# Mutating a nanobody against a helicase RNA-binding domain

The target is a bacterial DEAD box helicase DbpA/CsdA RNA-binding domain-containing protein.

Target sequence: MARLWMSVGEAHGVAPGDVVGCILGETGLPSGTVGVVDIRERHTFVDVAAESANAIITKLNRTTIRGQRLKVKFA

Starting nanobody, numbered sequentially along the chain: QVKLEESGGGLVQAGRSLRLSCAASEHDKNTIKMGWFRQAPGKERESVAVIRWYNDRTSYADSVKGRFTISRDNAKKTLYLQMNSLKPEDTAVYYCAAHDYLVNRYSSWGQGTQVTVSS

Backbone model:
């Protein structure tokens, strides 16, 4: 698994289901792709299958969660 | 586990409208999408409309596109189905359901509300 950093957290109303739903919905990857979701106040760490990490970063940097623009990078 | 309760069903004439509501007991942090499903007598339950939680993107069964609209009010924890131009073939028990990512299935279901459309 690779750990990603996301520019959204609890202060933006983001819950784990939003993170997982965004990753799977934007990429079409299987549910086993996403591991631990650790939501902090203003950012989130999420574990993803290492082979999928670059694709996830690319797709999610072009989308929003709860109306918030995402920045996603390796943690 | 979120508890769901449907309301708004009834008997209506073809061509008229109904609005279904689905009240949730709480916001489930693990919900990735919610939907409306229906089951007519002698038929299997089918998906009618789905809304993705993170961005409100919606999808519809072909048979209801342009007539039905799924929406939500996050403050009221309520999911809606606006059903316009109703047809007799829309007659079914309608269910709301929530998809939980931990178990990767629709795991929370309401008890259903009957919609009957007369010609």
């Amino acid at each position: 698994m690779a750990r990603l950093w996301m520019s959204v957290g609890e202060a933006h109303g983001v819950a784990p289901g939003d993170v997982v739903g965004c990753i799977l919905g934007e990429t079409g990857l299987p549910s086993g792709t996403v591991g631990v979701v650790d939501i902090r106040e203003r950012h989130t760490f999420v574990d993803v299958a290492a082979e999928s990490a670059n694709a996830i970063i690319t797709k999610l940097n072009r989308t929003t969660i709860r109306g918030q623009r995402l920045k996603v990078k390796f943690a | 586990q979120v508890k769901l309760e449907e309301s708004g069903g009834g008997l209506v004439q073809a061509g008229r409208s109904l609005r279904l509501s689905c009240a949730a007991s709480e916001h489930d942090k693990n919900t990735i999408k919610m939907g409306w499903f229906r089951q007519a007598p002698g038929k299997e339950r089918e998906s009618v409309a789905v809304i993705r939680w993170y961005n409100d993107r919606t999808s519809y069964a072909d048979s209801v596109k342009g007539r039905f609209t799924i929406s939500r009010d996050n403050a009221k924890k309520t999911l809606y189905l606006q059903m316009n131009s109703l047809k007799p073939e829309d007659t079914a028990v309608y269910y709301c359901a929530a998809h939980d990512y931990l178990v990767n299935r629709y795991s929370s279901w309401g008890q259903g509300t009957q919609v009957t459309v007369s010609s």

All structures and outcomes here are computed predictions, plausible but untested by experiment.

## The interface rim

What happens when binder Asn30, which grazes target Pro16 and Gly17, becomes His, and binder Asn104, which grazes target Ser31, becomes Asp?

Result: The mutant ranks better and becomes the parent sequence, on which further mutations are made. His30 keeps the same light contacts, while Asp104 hydrogen-bonds to target Ser31. That bond may explain the gain, but neither mutation is tested alone.

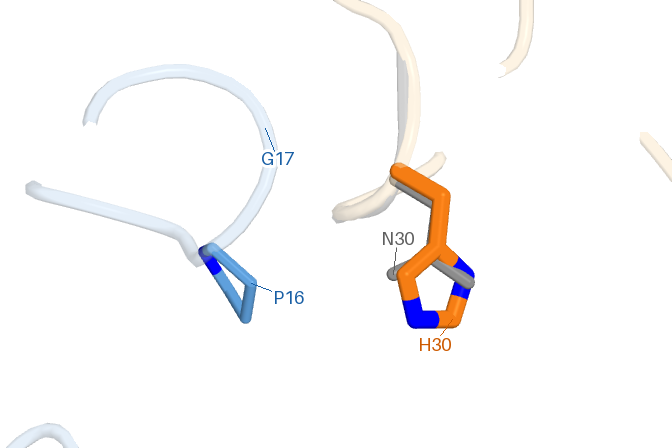
Asn30 to His beside target Pro16 and Gly17, with the old side chain gray, the new one orange and target residues blue. These views use one predicted model apiece and draw its polar contacts as dashes; the text counts only contacts that most of the models share.

What if Asn55 to His, at a light contact with target Glu26 and Thr64, accompanies Asp104 to Thr, at the bond to target Ser31?

Result: A large predicted loss follows. The binder cannot be placed reliably, so the cause stays unclear.

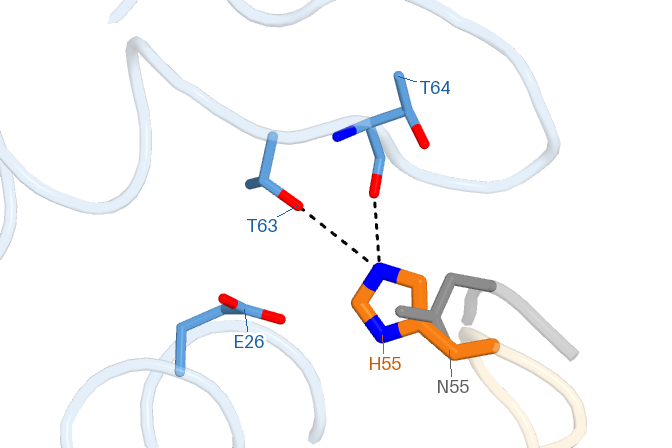
Asn55 to His near target Glu26, Thr63 and Thr64.

Binder Thr31 brushes target Gly17 and Asp18, and binder Trp53 brushes target Asp18 and Arg66. How do Thr31 to Lys and Trp53 to Tyr fare?

Result: The ranking is about level, and the parent sequence stays. Both new residues keep the same faint contacts, suggesting that these side chains contribute little.

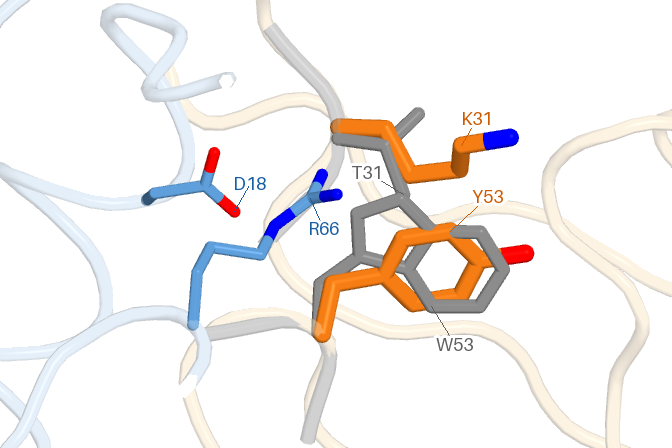
Trp53 to Tyr and Thr31 to Lys, with target Asp18 and Arg66.

## CDR2 and neighbouring loops

Binder Tyr54 rests against target Asp18, Gly21, Cys22, Glu26 and Ile65, hydrogen-bonds to that glutamate, and shares a backbone hydrogen bond with target Arg66. What does Tyr54 to Ser do?

Result: It ranks far worse. Ser54 keeps only the backbone bond and the packing against target Asp18. Binder Arg52 now lies against target Gly25 and forms a salt bridge with Glu26, but this apparently cannot offset the surface that serine leaves uncovered.

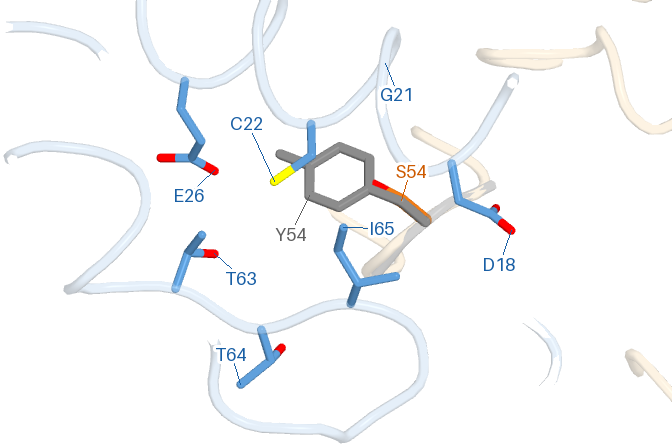
Tyr54 to Ser among target Asp18, Gly21, Cys22, Glu26 and Ile65.

Binder Lys29 touches target Ala15 and bonds backbone to backbone with Gly17, while binder Ile32 covers target Gly17 and Gly21. What comes of Lys29 to Thr, Ile32 to Leu and Tyr54 to Lys?

Result: The predicted loss is large, with no dependable pose. Three contact residues change together, so none can be singled out.

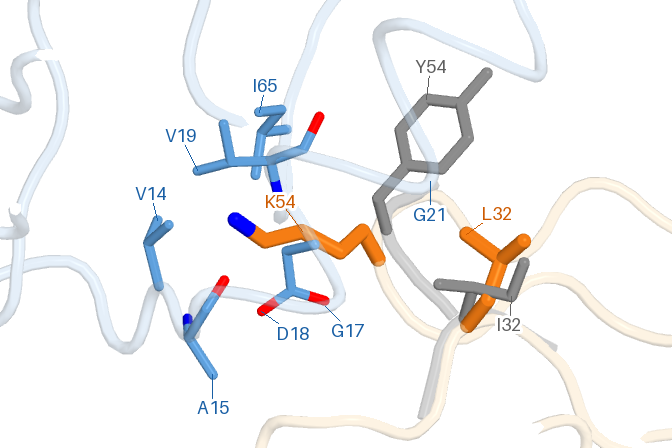
Tyr54 to Lys and Ile32 to Leu, overlaid on the parent pose near target Gly17, Asp18, Gly21 and Ile65.

In CDR3, binder Tyr101 lies against target Pro16, Gly17 and Val20. How does Tyr101 to His fare together with Tyr54 to Asp, beside target Cys22?

Result: This pair ranks far worse, and its placement is uncertain. The smaller, more polar histidine may suit the nonpolar patch poorly, though its effect is not isolated.

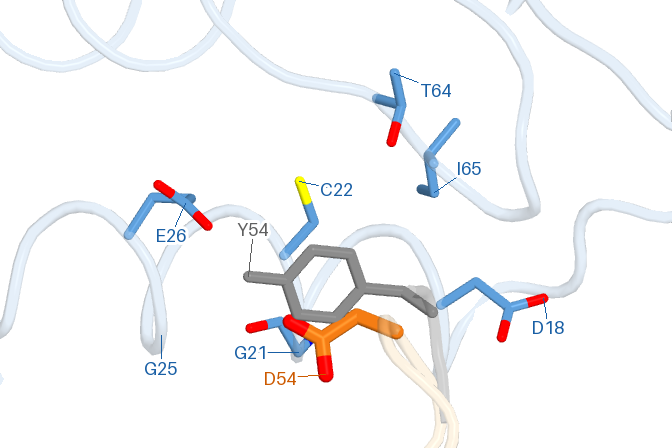
Tyr54 to Asp, with target Asp18, Cys22, Glu26 and Ile65.

Binder Arg52 hydrogen-bonds to the backbone of target Gly25. What if Arg52 to Met joins Ile32 to Leu and Tyr54 to Leu along the same target helix?

Result: The model predicts a large loss and settles on no clear pose. Met52 and Leu54 cannot replace the old side-chain hydrogen bonds, which may contribute.

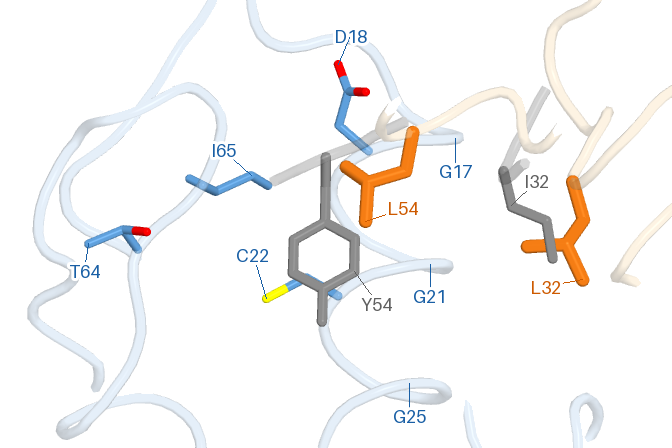
Tyr54 to Leu and Ile32 to Leu near target Gly17, Gly21, Cys22 and Ile65.

Binder His27, in CDR1, has no lasting contact with the target. Does His27 to Tyr matter?

Result: The ranking is essentially unchanged, and the mutation is not kept. Tyr27 finds no steady partner either, which probably explains the indifference.

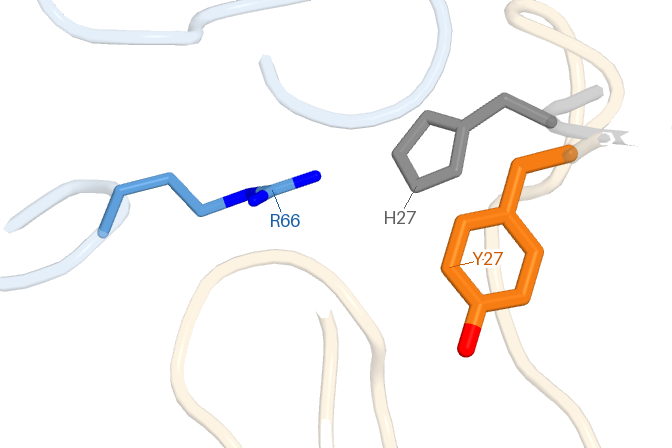
His27 to Tyr, shown with target Arg66.

Binder Arg57 forms a salt bridge with target Glu26. What follows from Arg57 to Tyr, combined with Thr31 to Ser at the rim and Arg52 to Asn beside target Gly25?

Result: The mutant ranks far worse, with no trustworthy placement. Removing both arginines plausibly leaves the target glutamate without a positive partner.

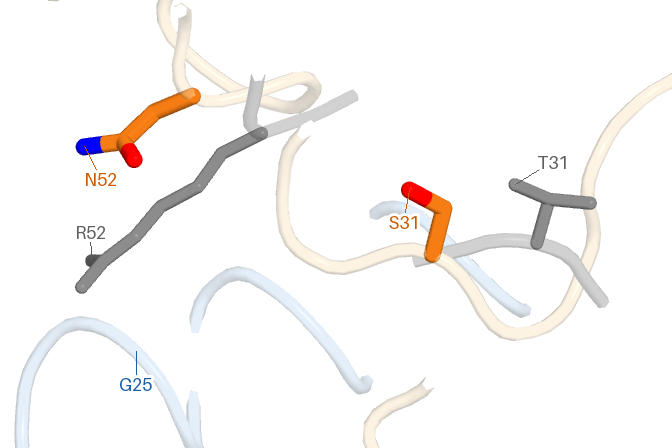
Thr31 to Ser and Arg52 to Asn, with target Gly25.

What about Thr31 to Ala at the rim, plus Tyr54 to Pro and Arg57 to Gln, which replace partners of target Glu26?

Result: A large loss is predicted, and the pose is unresolved. Glutamine has no charge for a salt bridge, and proline could distort the backbone that bonds to target Arg66.

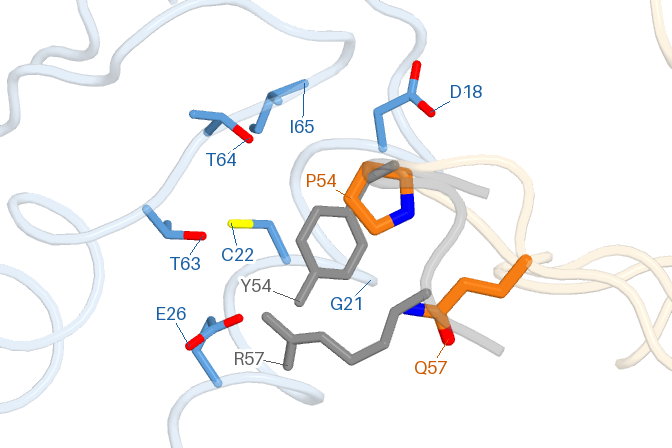
Tyr54 to Pro and Arg57 to Gln near target Asp18, Cys22, Glu26 and Ile65.

## The loops around the target helix

Binder Lys29 contacts target Ala15 and Gly17, binder Ile32 covers target Gly17 and Gly21, and binder Tyr54 spans the target helix from Asp18 to Glu26. How do Lys29 to Arg, Ile32 to Met and Tyr54 to Asp fare together?

Result: They bring a predicted gain, and all three enter the parent sequence. Arg29 adds a salt bridge to target Glu10 and packing against Pro16. Met32 lies on target Val20, Gly21 and Leu24. Asp54 keeps the backbone bond and, unlike serine, still packs against target Cys22 and Ile65. Binder Arg52 settles on target Gly25 and pairs with Glu26.

The longer reach of Arg29 and Met32 may compensate for the lost ring, but credit cannot be divided. Asp54 is evidently tolerated here, which casts more suspicion on its earlier companion, Tyr101 to His.

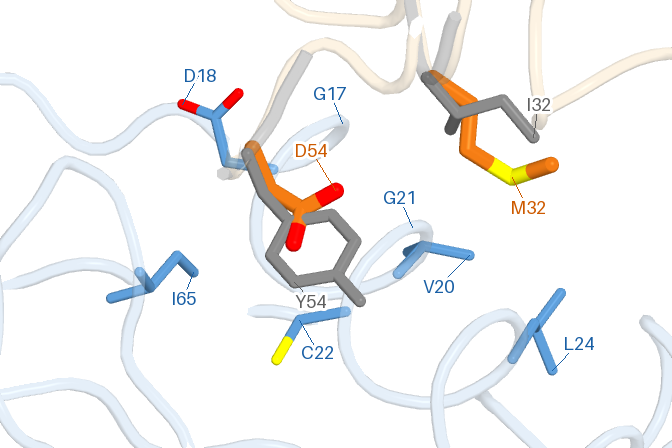
Tyr54 to Asp and Ile32 to Met, with target Asp18, Val20, Gly21, Cys22 and Leu24.

What happens with Thr31 to Tyr, at the light contact with target Gly17 and Asp18, and Tyr101 to Met, over target Pro16, Gly17 and Val20?

Result: The combination ranks far worse and yields no reliable pose. Methionine may miss the ring's flat packing, or Tyr31 may crowd the rim.

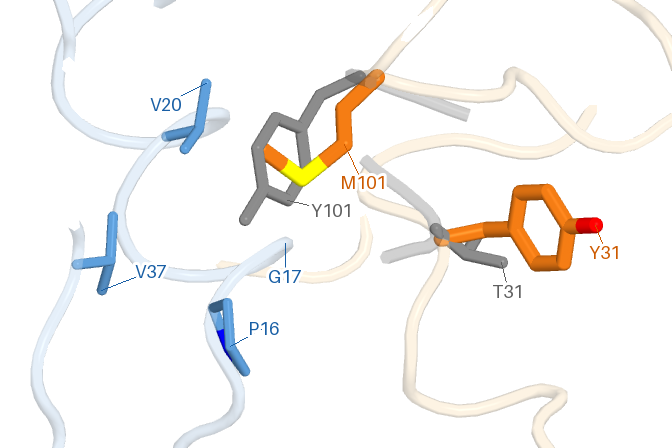
Tyr101 to Met and Thr31 to Tyr, overlaid on the parent pose by target Pro16, Gly17, Val20 and Val37.

Binder Trp53 skims target Asp18 and Arg66. What does Trp53 to Asn do?

Result: It ranks better and is carried forward. Asn53 touches the same residues just as lightly, so the contacts do not explain the gain.

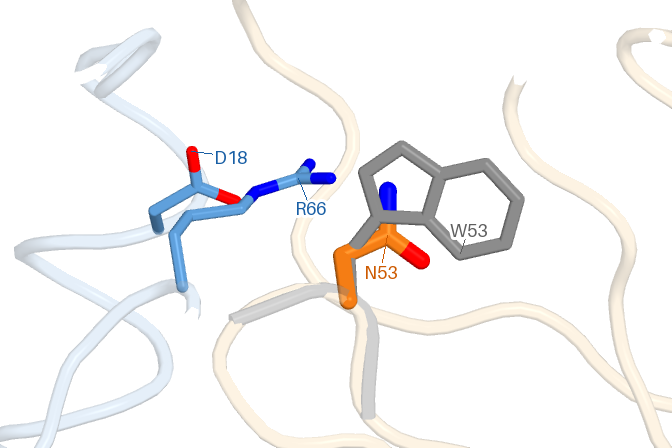
Trp53 to Asn beside target Asp18 and Arg66.

How does Tyr101 to Arg fare on the patch formed by target Pro16, Gly17 and Val20?

Result: This mutation alone causes a large predicted loss and leaves the pose uncertain. A flexible, charged side chain probably makes a poor substitute for a ring on this nonpolar surface.

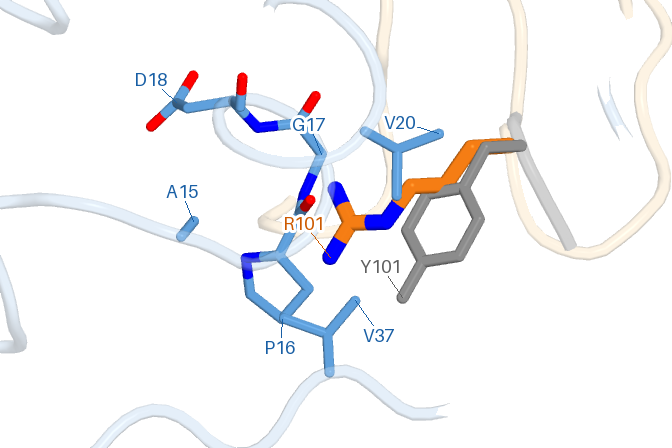
Tyr101 to Arg, overlaid on the parent pose near target Pro16, Gly17 and Val20.

In the current parent sequence, Met32 covers target Gly17, Gly21 and Leu24. What is the effect of Met32 to Ser?

Result: The mutant ranks worse. Ser32 only grazes the two glycines and loses target Leu24. Glycines leave a helix face open, and filling that space likely takes a larger nonpolar side chain.

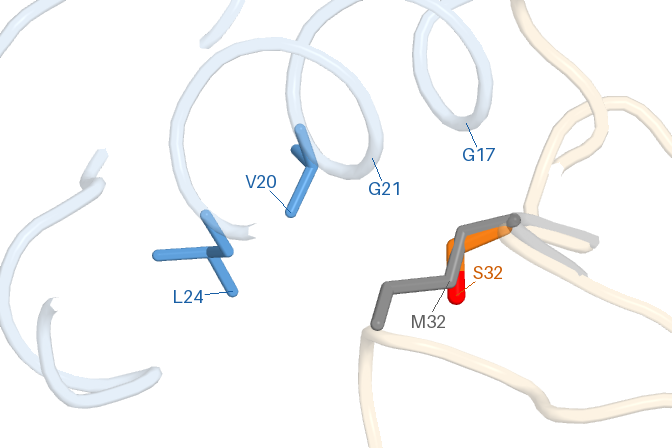
Met32 to Ser, with target Gly17, Val20, Gly21 and Leu24.

Binder Arg29 pairs with target Glu10, lies along Ala15 and Pro16, and shares a backbone bond with Gly17. What does Arg29 to Thr change?

Result: The predicted loss is large, and no convincing pose emerges. Short, branched threonine probably lacks the reach and charge that lysine and arginine offer here.

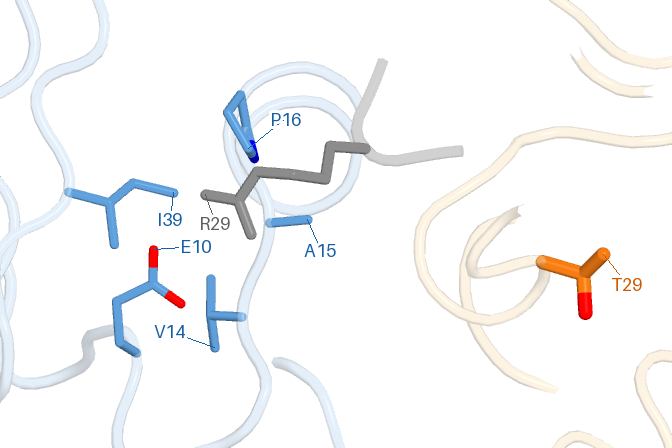
Arg29 to Thr, overlaid on the parent pose near target Glu10, Ala15 and Pro16.

What if Met32 to Tyr over the target glycines, Asn53 to His near target Asp18 and Arg66, and Tyr101 to Trp at target Pro16 and Val20 come together?

Result: This mutant ranks far worse and cannot be positioned with confidence. Larger rings at binder positions 32 and 101 may crowd the helix, though no mutation is isolated.

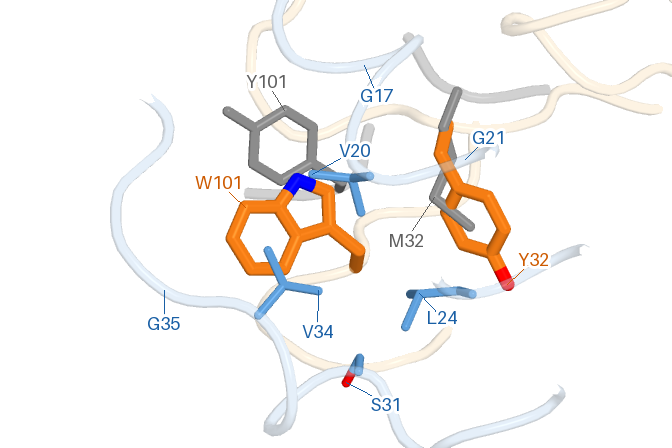
Tyr101 to Trp and Met32 to Tyr near target Gly17, Val20, Gly21 and Leu24.

## The whole interface

The best design carries Lys29 to Arg, Asn30 to His, Ile32 to Met, Trp53 to Asn, Tyr54 to Asp and Asn104 to Asp. It ranks far better than the start, and its interface is predicted with confidence.

Final sequence: QVKLEESGGGLVQAGRSLRLSCAASEHDRHTMKMGWFRQAPGKERESVAVIRNDNDRTSYADSVKGRFTISRDNAKKTLYLQMNSLKPEDTAVYYCAAHDYLVDRYSSWGQGTQVTVSS

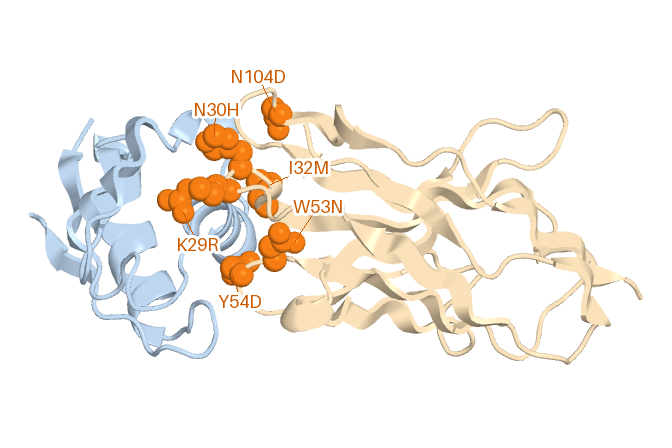
The final complex, with the target pale blue, the binder pale orange and side chains that differ from the start as orange spheres.

In CDR1, the predictions favor a long, positive side chain at binder position 29, where arginine reaches target Glu10, and a sizeable nonpolar one at 32, where methionine covers target Gly17, Gly21 and Leu24. In CDR3, they favor keeping Tyr101 on target Pro16, Gly17 and Val20, with Asp104 possibly helping through its bond to target Ser31.

In CDR2, they favor Arg52 and Arg57 around target Glu26, although neither is mutated alone. Binder position 54 accommodates tyrosine or, alongside Arg29 and Met32, aspartate. Both pack against target Asp18 and Cys22 and hold the backbone bond to Arg66. Asparagine is preferred to tryptophan at binder position 53, for no evident reason. Framework Arg72 of the binder remains near target Arg66, a possible repulsion left untested.

The predictions argue against threonine at binder position 29, serine at 32 or 54 and arginine at 101. Less directly, they also discourage other replacements of Tyr101 and removal of the positive charges facing target Glu26.